Nanobody variants against a cyanobacterial response regulator

The target is a response regulator from Cyanobacteriota, or possibly one domain of it. The nanobody's site lies along the target's C-terminal helix and takes in parts of the neighbouring helices, loops and a strand.

Target sequence: MQQILIAEDEPRITAFVEKGLRKFGYDTTIANNGYEALQFAQTRPFDVILLDLGLPGKDGWFVLDEIRRLKQQALVIIVTARDGESDRAESMRRGASDYITKPFRFSDLLACIQVHLSHRV

Starting nanobody: EVQLVESGGGLVQPGGSLTLSCAASGSTSGIIAMAWYRQAPGKKRELVAGISTSGFKMYMDSVKGRFTISRDNAKNSVYLQMNSLRAEDTAVYYCAALVLGYTGTLYWGQGTLVTVSS

Predicted starting complex, target first:
Amino acid sequence: MQQILIAEDEPRITAFVEKGLRKFGYDTTIANNGYEALQFAQTRPFDVILLDLGLPGKDGWFVLDEIRRLKQQALVIIVTARDGESDRAESMRRGASDYITKPFRFSDLLACIQVHLSHRV
Amino acid sequence: EVQLVESGGGLVQPGGSLTLSCAASGSTSGIIAMAWYRQAPGKKRELVAGISTSGFKMYMDSVKGRFTISRDNAKNSVYLQMNSLRAEDTAVYYCAALVLGYTGTLYWGQGTLVTVSS
């Protein structure tokens, strides 16, 4: 069962995403802040990390940099309300695999995940 | 079961353009996304571009701004417009369809060769 880390502090979003992903056979772990996200990423592997750049204290950028430094093989998909082209470009420079702005359709998140995971096969 | 047929590959000079086409047939009602992957000799297959049925588009960085993916939902077809082609774009290009069902299953086409040579 593929493992997804959801780094997001809004409970309605985490519930929405977790419910959908579990329905399609993913195991999910929720981190509500950057410290939790890094702690999980350091202790076990993930196939996907969904990272909100809007985490308190701008922890999202720090988390992205640290995940890439840890040699974690996860696909990192940014899922955030920040819609600037510069934030998208900066995320990709820092090693994000893709970037999805809120609000989003669950089917688009699912397609993004599955298309990227098939690339790694 | 989904069948995919690619077309449009060929030989082109650097800076040139090609349009790849892929038509899906069979049990197409479950398709939630279609994508193009490519595989150069000695390399792993990599995602080039994808598009969901809602129109959400995905591109690898090296092709962004040069390639455009589009979809005709009525024909279950996907197109890849490739502009400003470079030698490093030489590869076999594969169409894939992601089917929503029990798991994320990708169905693959046979591939179409794109050669960019000076």

All structures and outcomes here are computed, and none is measured in an experiment. Residues are numbered sequentially along each chain, without an antibody numbering scheme.

In the starting model, the binder's CDR2 residues S52 and S54 hydrogen-bond to target D108, while its F56 and M58 lie against target I100 and C112, respectively. Binder I32 and L98 meet target A111, and framework residues Y37 and L47 meet target V115. This design is the first running best.

The first variant is S52Y, at the CDR2 serine that hydrogen-bonds to target D108. It is predicted to weaken binding greatly. The model cannot place this nanobody reliably, so its contacts are unknown. Tyrosine keeps a hydroxyl, but its ring probably needs too much room and carries that group too far out.

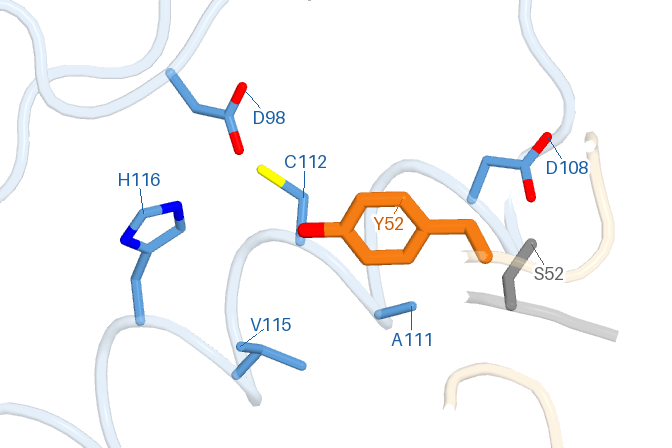
Binder S52Y near target D108, A111 and C112, with the old side chain gray, the new one orange and target residues blue. Here and below, any dashes link polar atoms that lie close in one sampled model; some don't hold up in repeat predictions, and the text doesn't count them.

F56R replaces the CDR2 phenylalanine that rests on target I100 and D108. Predicted binding weakens, and no dependable pose emerges. Although acidic target residues are nearby, a flexible, charged chain may be a poor substitute for a flat ring against isoleucine.

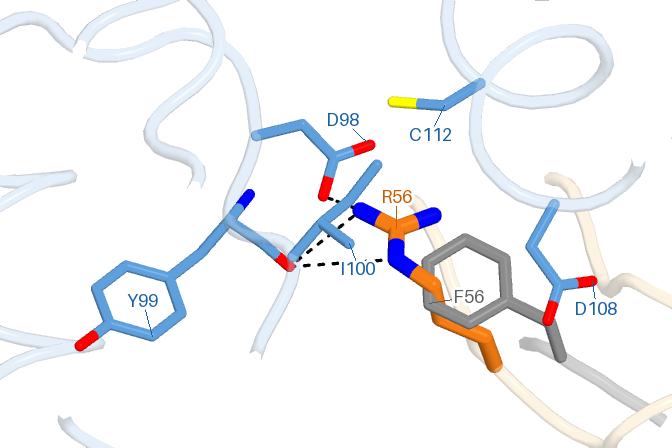
Binder F56R with target D98, I100, D108 and C112.

S52D exchanges the binder hydroxyl that bonds to target D108 for a carboxylate. The substitution is expected to weaken binding sharply. The arrangement of the complex is uncertain, but lost hydrogen-bond donation and repulsion between two aspartates are plausible causes.

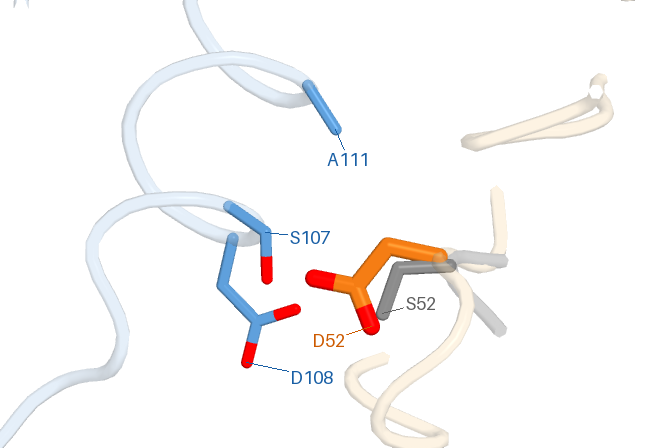
Binder S52D, laid onto the earlier design's pose, with target S107, D108 and A111.

F56W enlarges the binder ring lying on target I100 and D108. Modelled binding is weaker than for the start, with no trustworthy placement. Aromatic character alone seems insufficient, and the indole may be too broad for this spot.

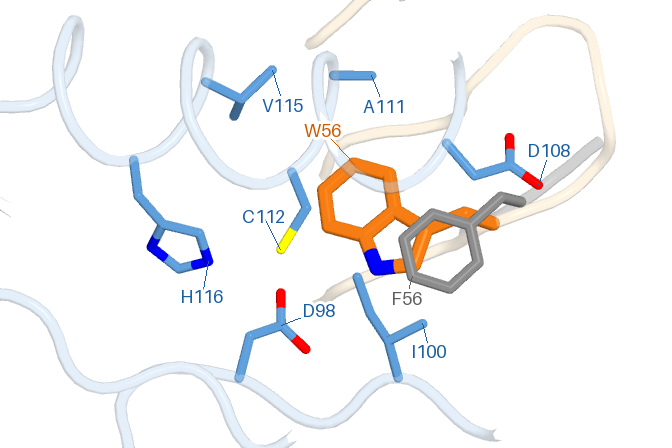
Binder F56W with target I100, D108, C112 and H116.

The next variant pairs A33L in CDR1 with G101M in CDR3. The alanine only grazes target A111 and V115, and the glycine only grazes target F24. The pair is predicted to weaken binding greatly. No clear pose results; added bulk may crowd the interface, but the two effects cannot be separated.

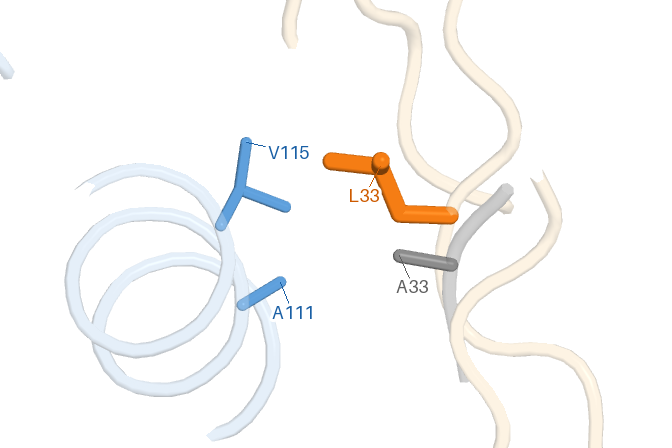
Binder A33L facing target A111 and V115.

A33M changes only the binder alanine beside target A111 and V115. It is predicted to weaken binding, again leaving the pose unresolved. Together with the leucine variant, this suggests that alanine's light contact does not mean there is space to fill against the helix.

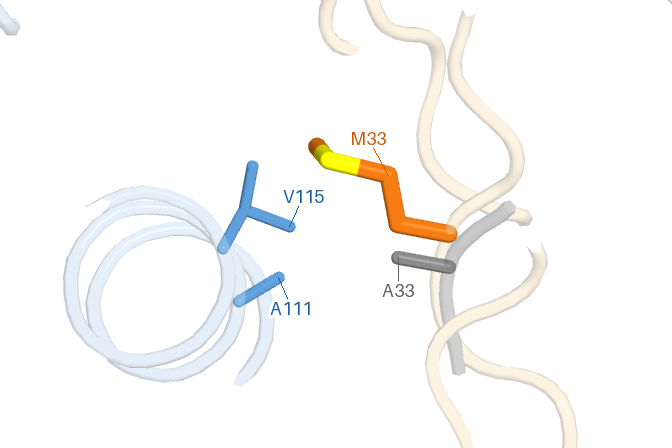
Binder A33M facing target A111 and V115.

L100V shortens the CDR3 leucine that leans on target F24. It is predicted to strengthen binding and becomes the running best. The valine still meets F24, while binder F56 gains contact with target C112 and binder M58 with target V115. The shorter side chain may let the nanobody settle closer to the helix.

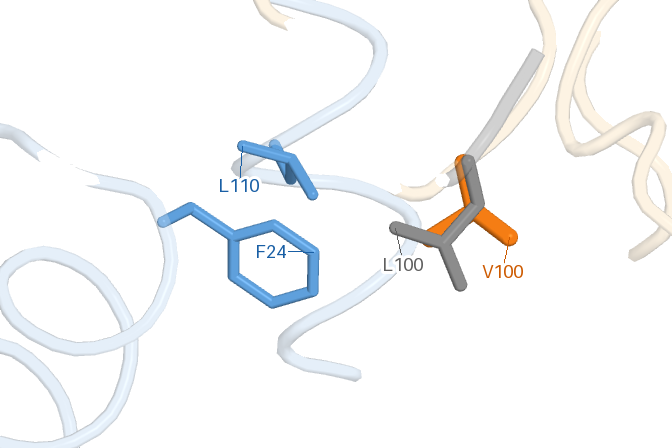
Binder L100V with target F24 and L110.

On this background, L98T alters the CDR3 leucine that covers target A111 and Q114. Computed binding weakens greatly, and the nanobody has no reliable position. Threonine is shorter and more polar, so it probably cannot cover the same stretch of helix.

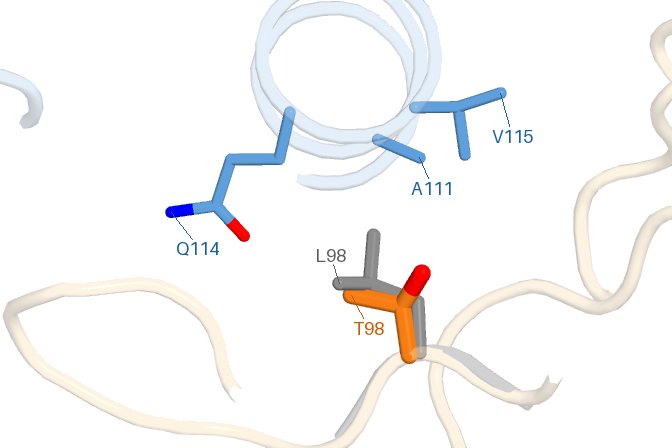
Binder L98T, laid onto the earlier design's pose, with target A111, Q114 and V115.

F56R is now tried with V100 present, where the binder's phenylalanine touches target I100, D108 and C112. It is predicted to weaken binding greatly against the running best. There is no credible pose to inspect, though losing the ring's nonpolar contacts is a likely cost.

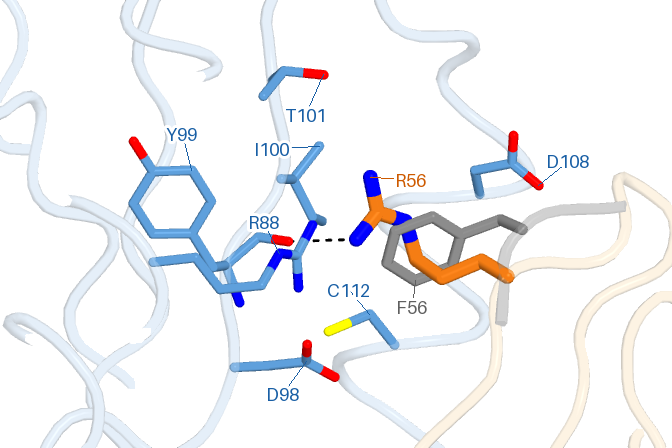
Binder F56R with target R88, D98, I100, D108 and C112.

F56V and G101P come together, replacing the binder ring on target I100, D108 and C112 and the CDR3 glycine that brushes target F24. The variant is expected to weaken binding. V56 keeps only the D108 contact, P101 has no persistent partner, and binder I32 picks up target S107. Valine's short reach could explain the loss, but the proline may also contribute.

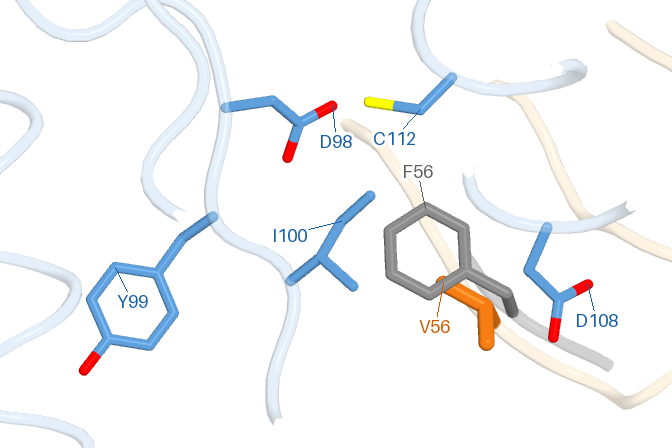
Binder F56V with target I100, D108 and C112.

F56P puts proline in place of the same binder ring over target I100, D108 and C112. Predicted binding weakens sharply, and the model settles on no clear complex. Proline lacks phenylalanine's reach and may also distort the CDR2 backbone.

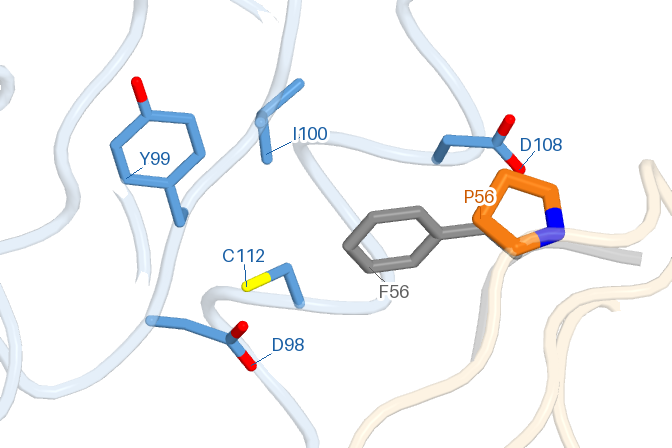
Binder F56P, laid onto the earlier design's pose, with target I100, D108 and C112.

S52G removes a binder side chain that hydrogen-bonds to target D108. This is predicted to weaken binding greatly, with the pose left in doubt. Glycine adds neither bulk nor charge, so the result suggests that the hydroxyl itself matters, although a looser loop could also play a part.

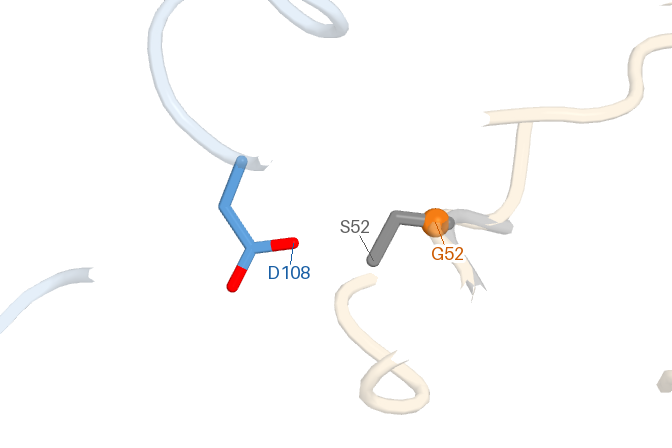
Binder S52G beside target D108.

G104A adds a methyl group to a CDR3 glycine that has only faint contact with target Q114. It is predicted to strengthen binding greatly and joins L100V in the running best. A104 now sits against target F24. The methyl probably extends the nonpolar contact there, and alanine may also steady the loop.

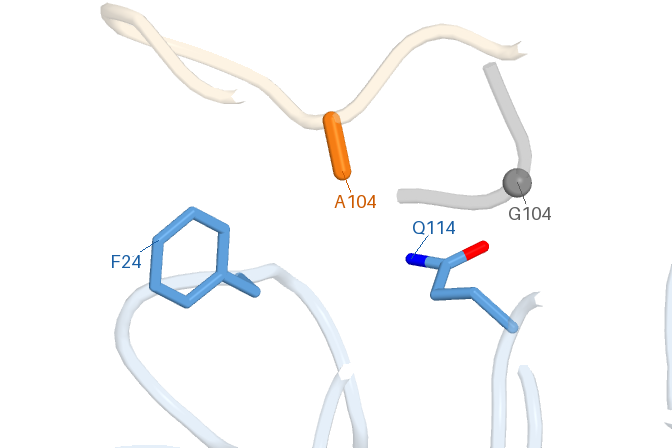
Binder G104A, with the old binder laid onto the new pose, near target F24 and Q114.

Y102P replaces a CDR3 tyrosine that skims target F24. Predicted binding is essentially unchanged, and the substitution is not kept. Proline's contact with F24 is just as marginal, suggesting that the tyrosine ring contributes little.

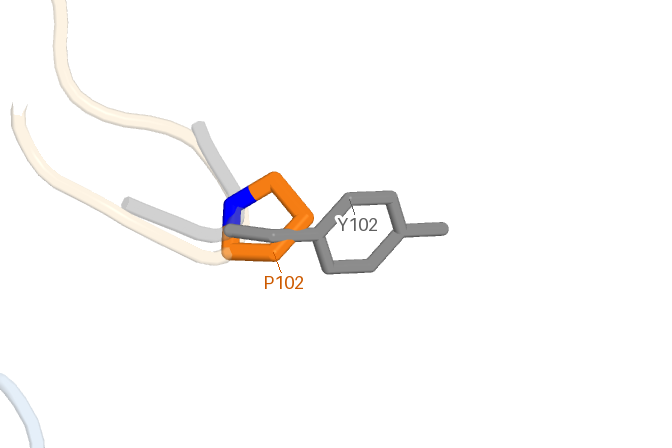
Binder Y102P, with no target residue close enough to be drawn.

S52T in CDR2 is combined with L106M in CDR3. The serine hydrogen-bonds to target D108, and the leucine by now scarcely reaches target S118. The pair is predicted to strengthen binding, and both enter the running best. T52 keeps the hydrogen bond and also presses against D108, while M106 reaches target V115. Either added contact could account for the gain, since neither substitution is tested alone.

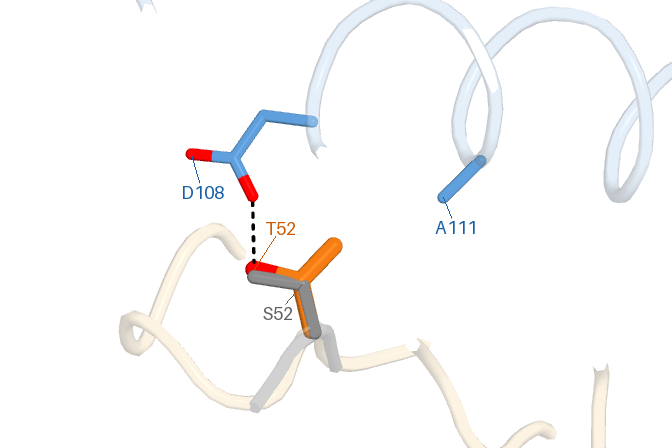
Binder S52T with target D108 and A111.

S54H comes with T103A. The CDR2 serine lies against target R105 and hydrogen-bonds to D108, while the CDR3 threonine lightly touches target F24. Modelled binding stays about level, so the running best stands. H54 retains the R105 contact without the hydrogen bond, and A103 makes no lasting contact. That bond may be dispensable with T52 present, unless the two substitutions offset each other.

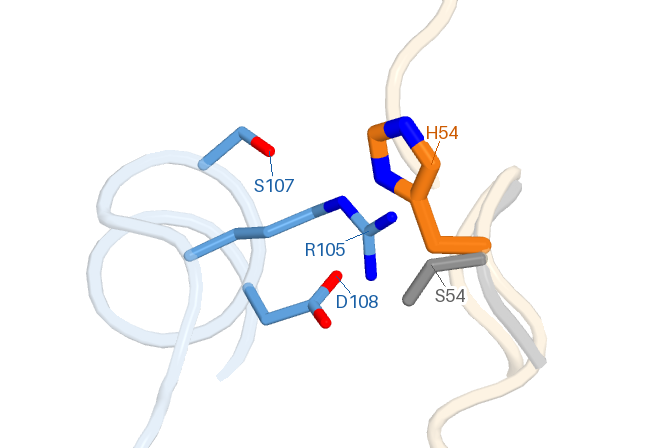
Binder S54H with target R105, S107 and D108.

F56R and A104V together replace the binder ring on target I100 and C112 and the binder alanine on target F24. The combination is predicted to weaken binding. R56 forms a salt bridge with target D98 and a hydrogen bond to the backbone of target Y99, but it comes close to the positive charge of target R88. V104 touches target F24 and Q114. The new polar contacts probably fail to repay the lost ring and the repulsion, in line with F56R alone, though the valine's share is unknown.

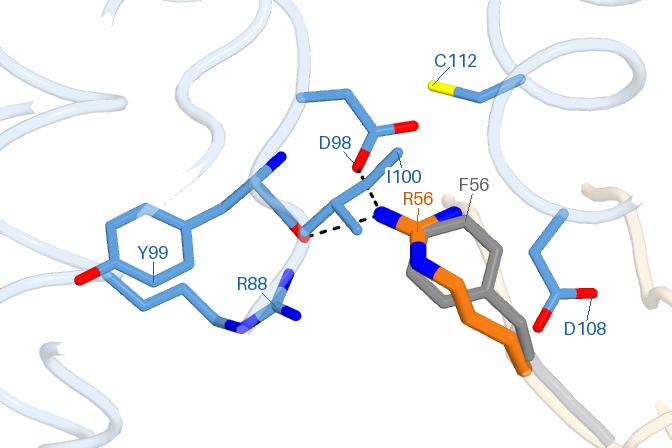
Binder F56R with target R88, D98, Y99 and I100.

Y102I places a branched aliphatic side chain at the CDR3 tyrosine on the fringe of target F24. Computed binding is about the same, and the variant is not carried forward. Isoleucine also only brushes F24, which fits a position at the edge of the interface.

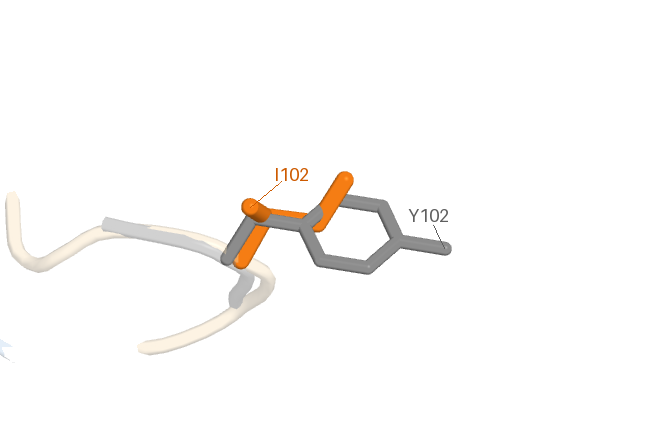
Binder Y102I, with no target residue near enough to show.

The best design overall carries S52T, L100V, G104A and L106M. It is predicted to bind far more strongly than the start, and its interface is modelled with confidence.

Final nanobody: EVQLVESGGGLVQPGGSLTLSCAASGSTSGIIAMAWYRQAPGKKRELVAGITTSGFKMYMDSVKGRFTISRDNAKNSVYLQMNSLRAEDTAVYYCAALVVGYTATMYWGQGTLVTVSS

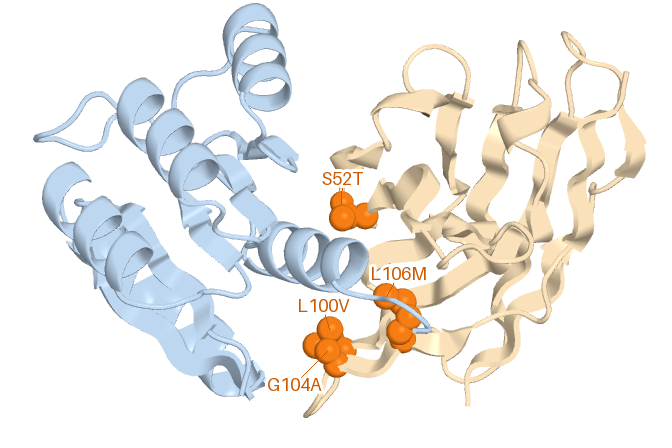
The whole final complex, with the target pale blue, the binder pale orange and side chains that differ from the start as orange spheres.

The predictions favor a binder that covers the target's C-terminal helix with closely fitted nonpolar side chains and offers a hydroxyl to target D108. Binder position 52 does best with serine or threonine, position 56 with phenylalanine against target I100 and C112, and position 98 with leucine over target A111 and Q114. At target F24, they favor compact nonpolar residues, namely binder V100 and A104. Binder M106 adds contact with target V115, though its predicted benefit is seen only together with T52. Binder I32, Y37, L47 and M58 also line the modelled interface but are untested.

The predictions argue against a bulky, acidic or absent side chain at binder position 52, arginine or a differently sized residue at 56, a short polar residue at 98, and long side chains at 33. Binder position 102, and with less certainty 54 and 103, accepts the substitutions tried with little predicted gain or loss.